Scientist: The target is the RNA polymerase sigma factor 70 region 4 type 2 domain-containing protein: MRSHSRDRASGGVLEPAVRYGSSRARSDFEGFVELYRLPYGRYARARLDDVAAAAEAVAWTFGYVEAGWDTVLGCPEPAAVCWALLRDAVSRCSASGGRSVDWLHAVLPATSADVVVLRCRLGFDPSTAARLMGVSAGVVEVELRAALRILARA

The starting nanobody, numbered sequentially along its chain, is: QVQLQESGGGLVQPGGSLRLSCAASGFTFSEDQMSWVRQAPGEGREWVSSIIWSVNFAYYADSVKGRFTIARDNVKNTLYLLMDSLKSDDTAVYYCAKNSFRSRNPNDYDYWGQGTQVTVSS

Computed backbone of the complex, before any changes:
């Protein structure tokens, strides 16, 4: 996206994002980190058996969000993009760093597994889980019910 | 045997456009970060853009933001770099590179193509 311009081609509308470029974009990024760092850390720790690997996955996530902040702001659902980056970082740390106890992601679709982690393991309410994942509360409810049906048959 | 093959380079005037391609053989991109890196005469390698393939997340060096677009085609197993508004400073050999460990440092990349020359000249 940035595009930009098209702002261009990518039909995302930004403005409010920046009136004065990088200065406002930097402040928005720092605000995002303040809101999401601790919940992202809790999710990563819930999925990994290595505290250092969890911290690394979160740090990598924010590093990429920072580097691509213009891309994130151009997306219809910035939180969903950032959540996908976190899930990917955690999955790669799990695959390379050791044996994961993250059975849920082995047996469920990724979104459903995330909902079980956030709602059942970590105790976040539906609106908080939705905000973290960049989805509606309705999606959180649907995915939780779907996950529970799958787990009941296993 | 993993191989990456760039194509699409050439001579263009300032303000022009080019589309670079990188075709892979010997693996599929599905789990990796793929990158474009360029090297101008007498200079070190400069990271240009990367895509985290699994989540389709692209990011760019400041020098190319708004002008270049990295893109993927899963069916053709091909990476692209769409370059618009080219400037003389964009003249370089452009390389496609792969790394299963995500990094913006070209020294961490595992596999490299042979490069394709882009020349922007008035």
């Amino acid at each position: 996206m940035r595009s930009h311009s098209r702002d261009r081609a990518s039909g995302g509308v930004l403005e409010p994002a920046v009136r004065y470029g990088s200065s406002r974009a930097r402040s928005d990024f720092e605000g995002f980190v303040e809101l999401y760092r601790l919940p992202y850390g809790r999710y990563a720790r819930a999925r990994l058996d290595d505290v250092a690997a969890a911290a690394e996955a979160v740090a990598w996530t924010f590093g990429y969000v920072e580097a691509g902040w213009d891309t994130v702001l151009g997306c219809p659902e910035p939180a969903a993009v950032c959540w996908a980056l976190l899930r990917d970082a955690v999955s790669r740390c799990s695959a390379s760093g050791g044996r994961s106890v993250d059975w849920l992601h082995a047996v469920l679709p990724a979104t459903s597994a995330d909902v079980v982690v956030l709602r059942c393991r970590l105790g976040f309410d539906p609106s908080t889980a939705a905000r973290l994942m960049g989805v509606s509360a309705g999606v959180v409810e649907v995915e939780l019910r779907a996950a529970l049906r799958i787990l009941a048959r296993a | 045997q993993v191989q990456l093959q760039e194509s699409g380079g050439g001579l263009v005037q300032p303000g022009g456009s080019l589309r670079l391609s990188c075709a892979a053989s010997g693996f599929t991109f599905s789990e990796d970060q793929m990158s474009w890196v360029r090297q101008a005469p007498g200079e070190g390698r400069e990271w240009v853009s990367s895509i985290i393939w699994s989540v389709n997340f692209a990011y760019y060096a400041d020098s190319v933001k708004g002008r270049f677009t990295i893109a993927r085609d899963n069916v053709k197993n091909t990476l692209y770099l769409l370059m618009d508004s080219l400037k003389s400073d964009d003249t370089a050999v452009y390389y496609c590179a792969k790394n299963s460990f995500r990094s913006r440092n070209p020294n961490d990349y595992d596999y490299w193509g042979q490069g394709t020359q882009v020349t922007v000249s008035s």

Colleague: All the structures are modeled, so every effect on binding is a prediction rather than a measurement.

Scientist: What happens with F57→L in the binder's CDR2 and R102→Y in its CDR3?

Colleague: The pair is predicted to impair binding. In the parent, the best design so far, F57 rests against target Y64, G68, T71, V72, V81 and L85, while R102 lies against target Y64. The mutant has no reliable pose. Leucine may fill that largely nonpolar patch less well, but this comparison cannot separate the substitutions.

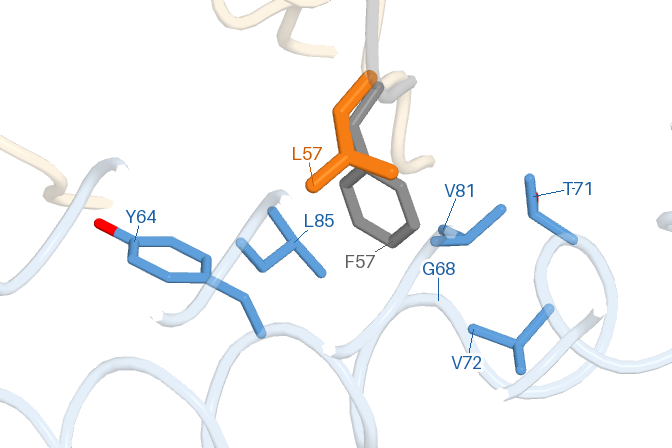
F57→L is overlaid on the parent's pose near target Y64, V72 and L85, with the old side chain gray, the new one orange and target residues blue. The close-ups each come from a single predicted structure, whose polar contacts are dashed; the text follows the consensus of the predictions, so the two can differ.

Scientist: And D32→Y in CDR1 with F101→R in CDR3?

Colleague: This combination is predicted to impair binding. Binder D32 only grazes target R92, and F101 leans on target W60. The mutant's placement is uncertain. Trading an aromatic contact for a charged group could be costly, though either substitution may be responsible.

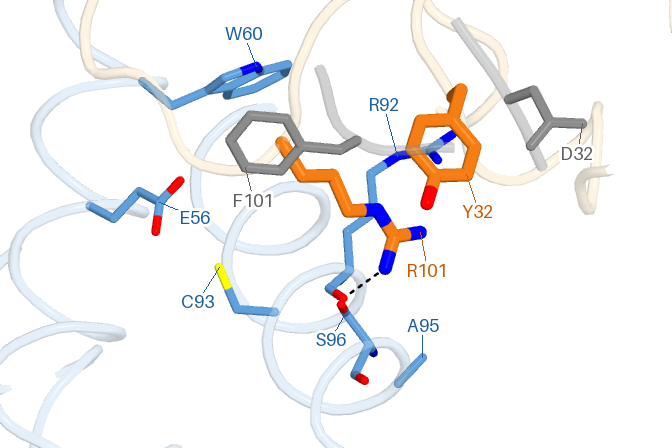
D32→Y and F101→R are shown with target residues including E56, W60 and R92.

Scientist: What about F57→I alone?

Colleague: It is predicted to impair binding, so the starting design remains the parent. No dependable pose emerges. Isoleucine is hydrophobic but smaller and branched, which suggests that the patch around target V72 and L85 suits a broad, flat ring.

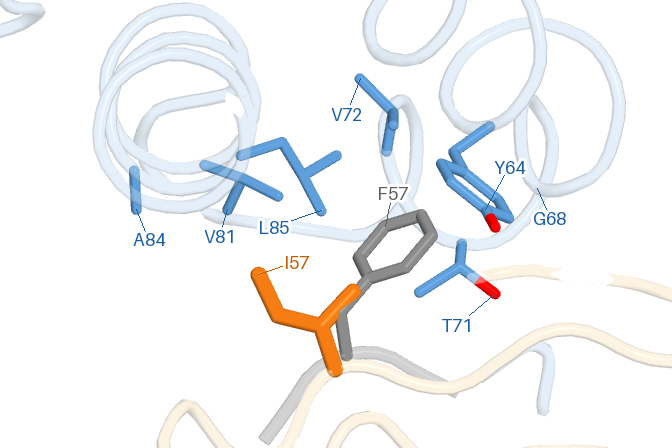
F57→I is overlaid on the parent's pose among target Y64, V72, V81 and L85.

Scientist: How does R104→P in CDR3 fare?

Colleague: It is predicted to improve binding greatly, and this mutant becomes the parent. The arginine scarcely reaches target A67, whereas the proline sits against target W60, R92 and C93 and makes a backbone hydrogen bond to Y64. Its compact ring may both stiffen the loop and suit the tryptophan surface.

The pose also moves. Binder W47 and Y59 meet target L14, and R102 hydrogen-bonds to the backbone of target A95. Binder V55 loses target D88, F101 loses target W60, and framework K65 gives up its salt bridge to target D70. The gain may therefore reflect the whole rearrangement.

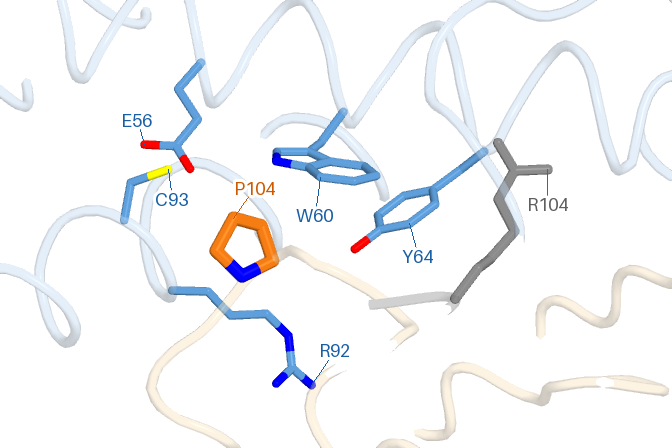
R104→P is shown near target W60, Y64, R92 and C93, with the old binder overlaid on the new pose.

Scientist: What does W53→L in CDR2 do?

Colleague: That substitution is predicted to impair binding severely. Binder W53 has no consistent target contact and the mutant cannot be placed reliably, so contacts do not explain it. The tryptophan might support the shape of CDR2.

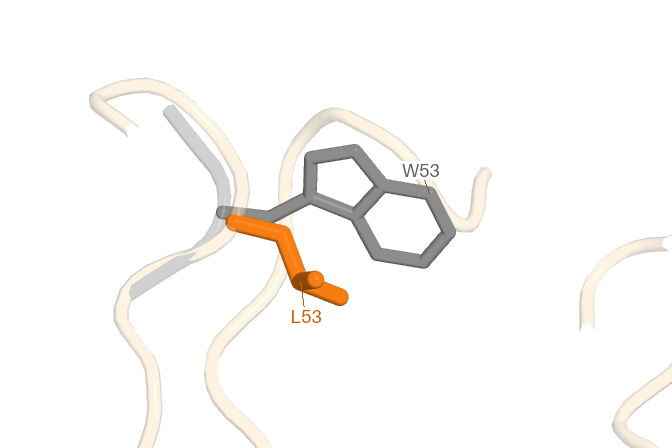
W53→L is overlaid on the parent's pose, with no target residue close enough to draw.

Scientist: And N105→F in CDR3?

Colleague: A large impairment of binding is predicted. In this parent, N105 lies against target W60, while the mutant has no trustworthy pose. Phenylalanine could stack with tryptophan in principle, but the local geometry may not allow it.

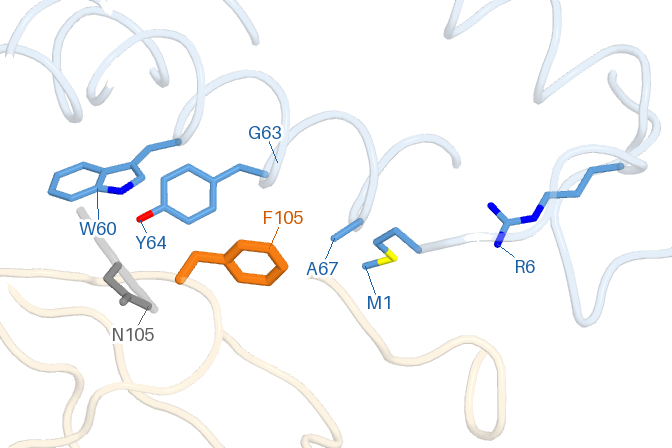
N105→F is shown with target residues including W60, G63, Y64 and A67.

Scientist: What about a smaller side chain, N105→S?

Colleague: Serine is also predicted to impair binding sharply, and its contacts are unresolved. Bulk alone cannot explain both mutants. Asparagine's particular shape and polarity may suit this version of the loop beside target W60.

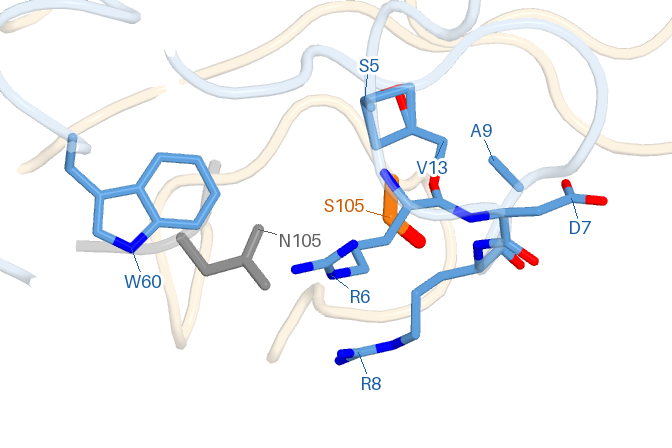
N105→S is overlaid on the parent's pose with target residues including R6, V13 and W60.

Scientist: Back in CDR2, how does F57→Y compare?

Colleague: It is predicted to impair binding by a wide margin. Binder F57 still occupies the patch that includes target V72, V81 and L85, but the mutant's position is unclear. Tyrosine keeps the ring and adds a hydroxyl, which may be hard to bury there. Together with the isoleucine result, this suggests that both shape and nonpolar character matter.

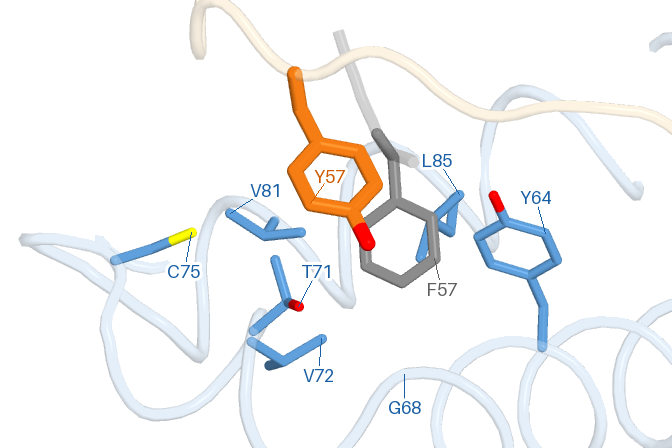
F57→Y is shown among target Y64, T71, V72, V81 and L85.

Scientist: What happens with R102→Y on its own?

Colleague: This is predicted to improve binding, and it joins P104 in the parent. The arginine's hydrogen bond to the backbone of target A95 gives way to tyrosine contacts with target W60, Y64 and R92, plus a hydrogen bond to D88. A ring with a polar tip seems well matched to that mix of aromatic and charged neighbors.

As the pose adjusts, binder V55 regains target D88, and P104 settles against target G63 and Y64. The contacts with target L14 disappear, as does binder S100's backbone hydrogen bond to target R92. The earlier pairing with F57→L may have masked a benefit, although that parent also lacked P104.

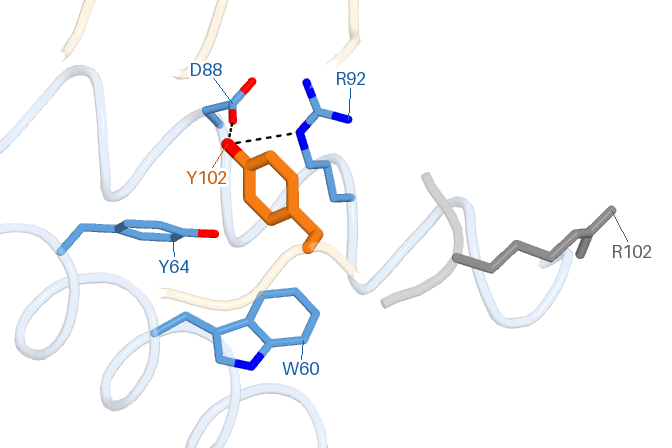
R102→Y is shown with target W60, Y64, D88 and R92, with the old binder overlaid on the new pose.

Scientist: And S103→G, next door in CDR3?

Colleague: It is predicted to impair binding substantially. Binder S103 makes a backbone hydrogen bond to target Y64, and the mutant yields no convincing pose. Glycine can make the same bond, so the contact alone is no explanation. Added flexibility might matter in this particular loop sequence.

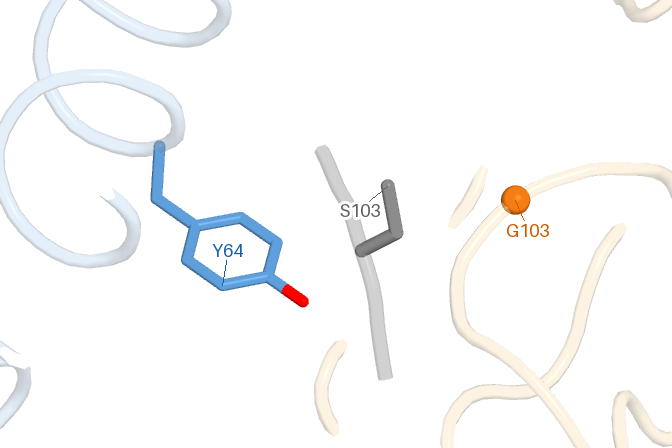
S103→G is overlaid on the parent's pose beside target Y64.

Scientist: How about Y102→M?

Colleague: Methionine is predicted to impair binding strongly, with no reliable placement. It offers hydrophobic surface, but probably cannot replace the ring against target W60, Y64 and R92 or the hydrogen bond to D88.

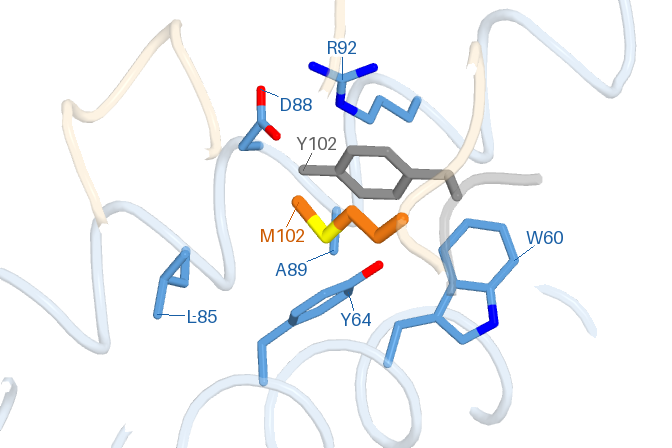
Y102→M is shown among target W60, Y64, D88 and R92.

Scientist: What does S30→D in CDR1 do?

Colleague: It is predicted to impair binding. Neither serine nor aspartate holds a steady contact with the target. The pose changes and binder Y59 picks up target G68, but these contacts do not account for the loss.

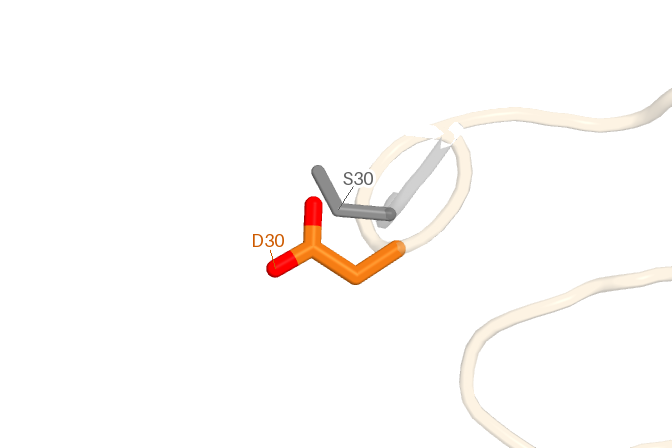
S30→D is shown with the old binder overlaid on the new pose and no target residue close enough to draw.

Scientist: And Y102→E together with S103→F?

Colleague: These CDR3 substitutions are predicted to impair binding heavily, and the new contacts cannot be assigned. Glutamate removes the ring beside target W60 and could repel target D88. Phenylalanine might disturb the backbone bond from binder position 103 to target Y64. Their separate effects are unknown.

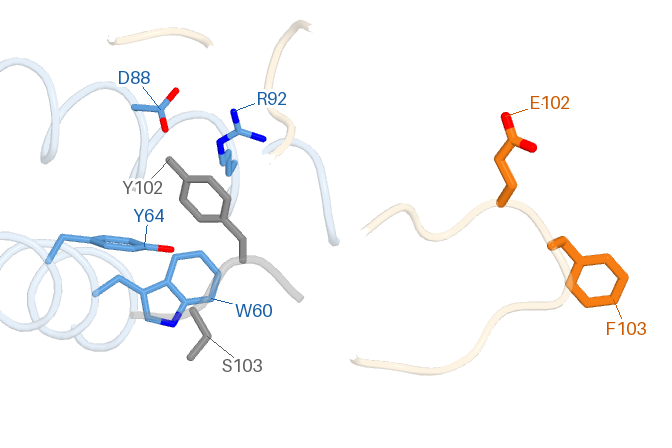
Y102→E and S103→F are overlaid on the parent's pose near target W60, Y64, D88 and R92.

Scientist: What about A58→V with Y59→I in CDR2?

Colleague: Together they are predicted to impair binding greatly. Binder A58 makes a backbone hydrogen bond to target T71, and Y59 rests on target Y64 and A67. The mutant's pose is unresolved. Two branched side chains might distort this stretch, or the lost ring might matter, but neither substitution is isolated.

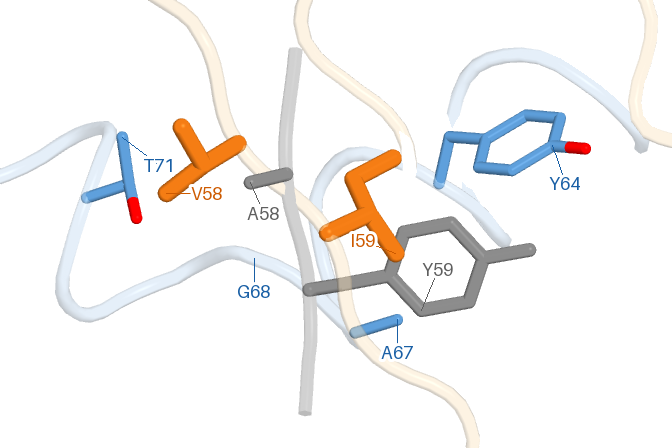
A58→V and Y59→I are shown with target Y64, A67, G68 and T71.

Scientist: How does S103→G fare with N105→K?

Colleague: This CDR3 pair is predicted to improve binding, and both substitutions are kept. Glycine retains serine's backbone hydrogen bond to target Y64. Binder N105 has no persistent target contact in this parent, nor does the lysine replacing it, so contacts leave the gain unexplained. S103→G alone is strongly unfavorable in the same parent, so its effect depends on position 105, perhaps through loop conformation. The effect of N105→K alone is unknown.

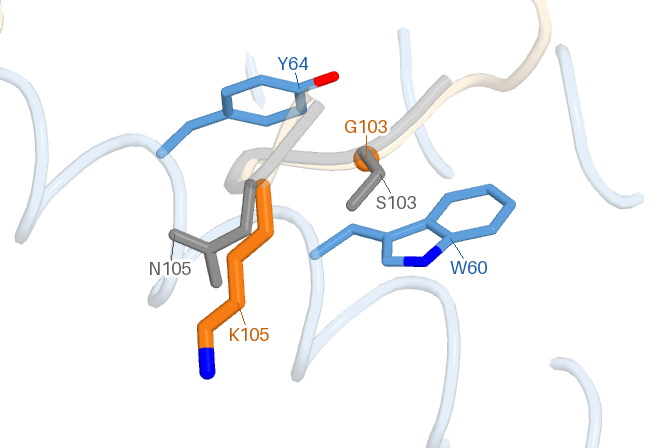
S103→G and N105→K are shown with target W60 and Y64.

Scientist: Which design is best overall?

Colleague: The one carrying R102→Y, S103→G, R104→P and N105→K, which together are predicted to improve binding greatly over the start. Its interface is modeled with confidence, and its sequence is: QVQLQESGGGLVQPGGSLRLSCAASGFTFSEDQMSWVRQAPGEGREWVSSIIWSVNFAYYADSVKGRFTIARDNVKNTLYLLMDSLKSDDTAVYYCAKNSFYGPKPNDYDYWGQGTQVTVSS

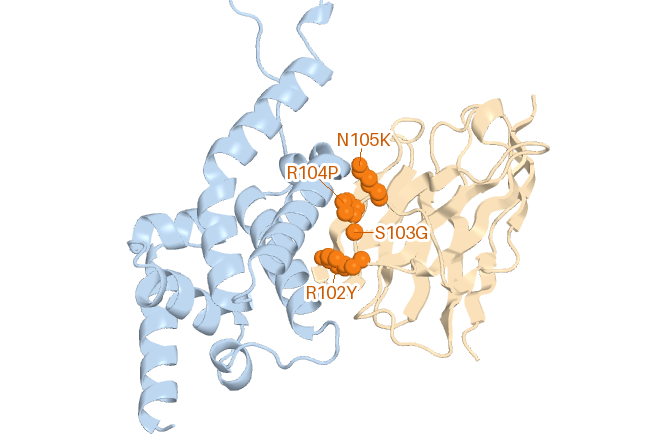
The whole final complex shows the target in pale blue and the binder in pale orange, with side chains that differ from the start as orange spheres.

Scientist: So what does this target want from a binder?

Colleague: The predictions favor well-fitted rings against its helices. In CDR2, that means phenylalanine at 57 on the patch around target V72, V81 and L85. In CDR3, it means tyrosine at 102, touching target W60, Y64 and R92 while hydrogen-bonding to D88, and proline at 104 against target W60, G63 and Y64.

In the favored design, binder Q33, I52 and Y59 also surround target Y64, while S54 hydrogen-bonds to target D88 and V55 meets target A84 and D88. Backbone hydrogen bonds link binder E31, A58 and G103 to target R92, T71 and Y64, respectively.

The predictions disfavor aliphatic or hydroxyl-bearing replacements for binder F57, losing the tyrosine at 102, and the branched pair at 58 and 59. Positions without steady contacts also need care: the models favor keeping W53 and S30, and using glycine at 103 together with lysine at 105.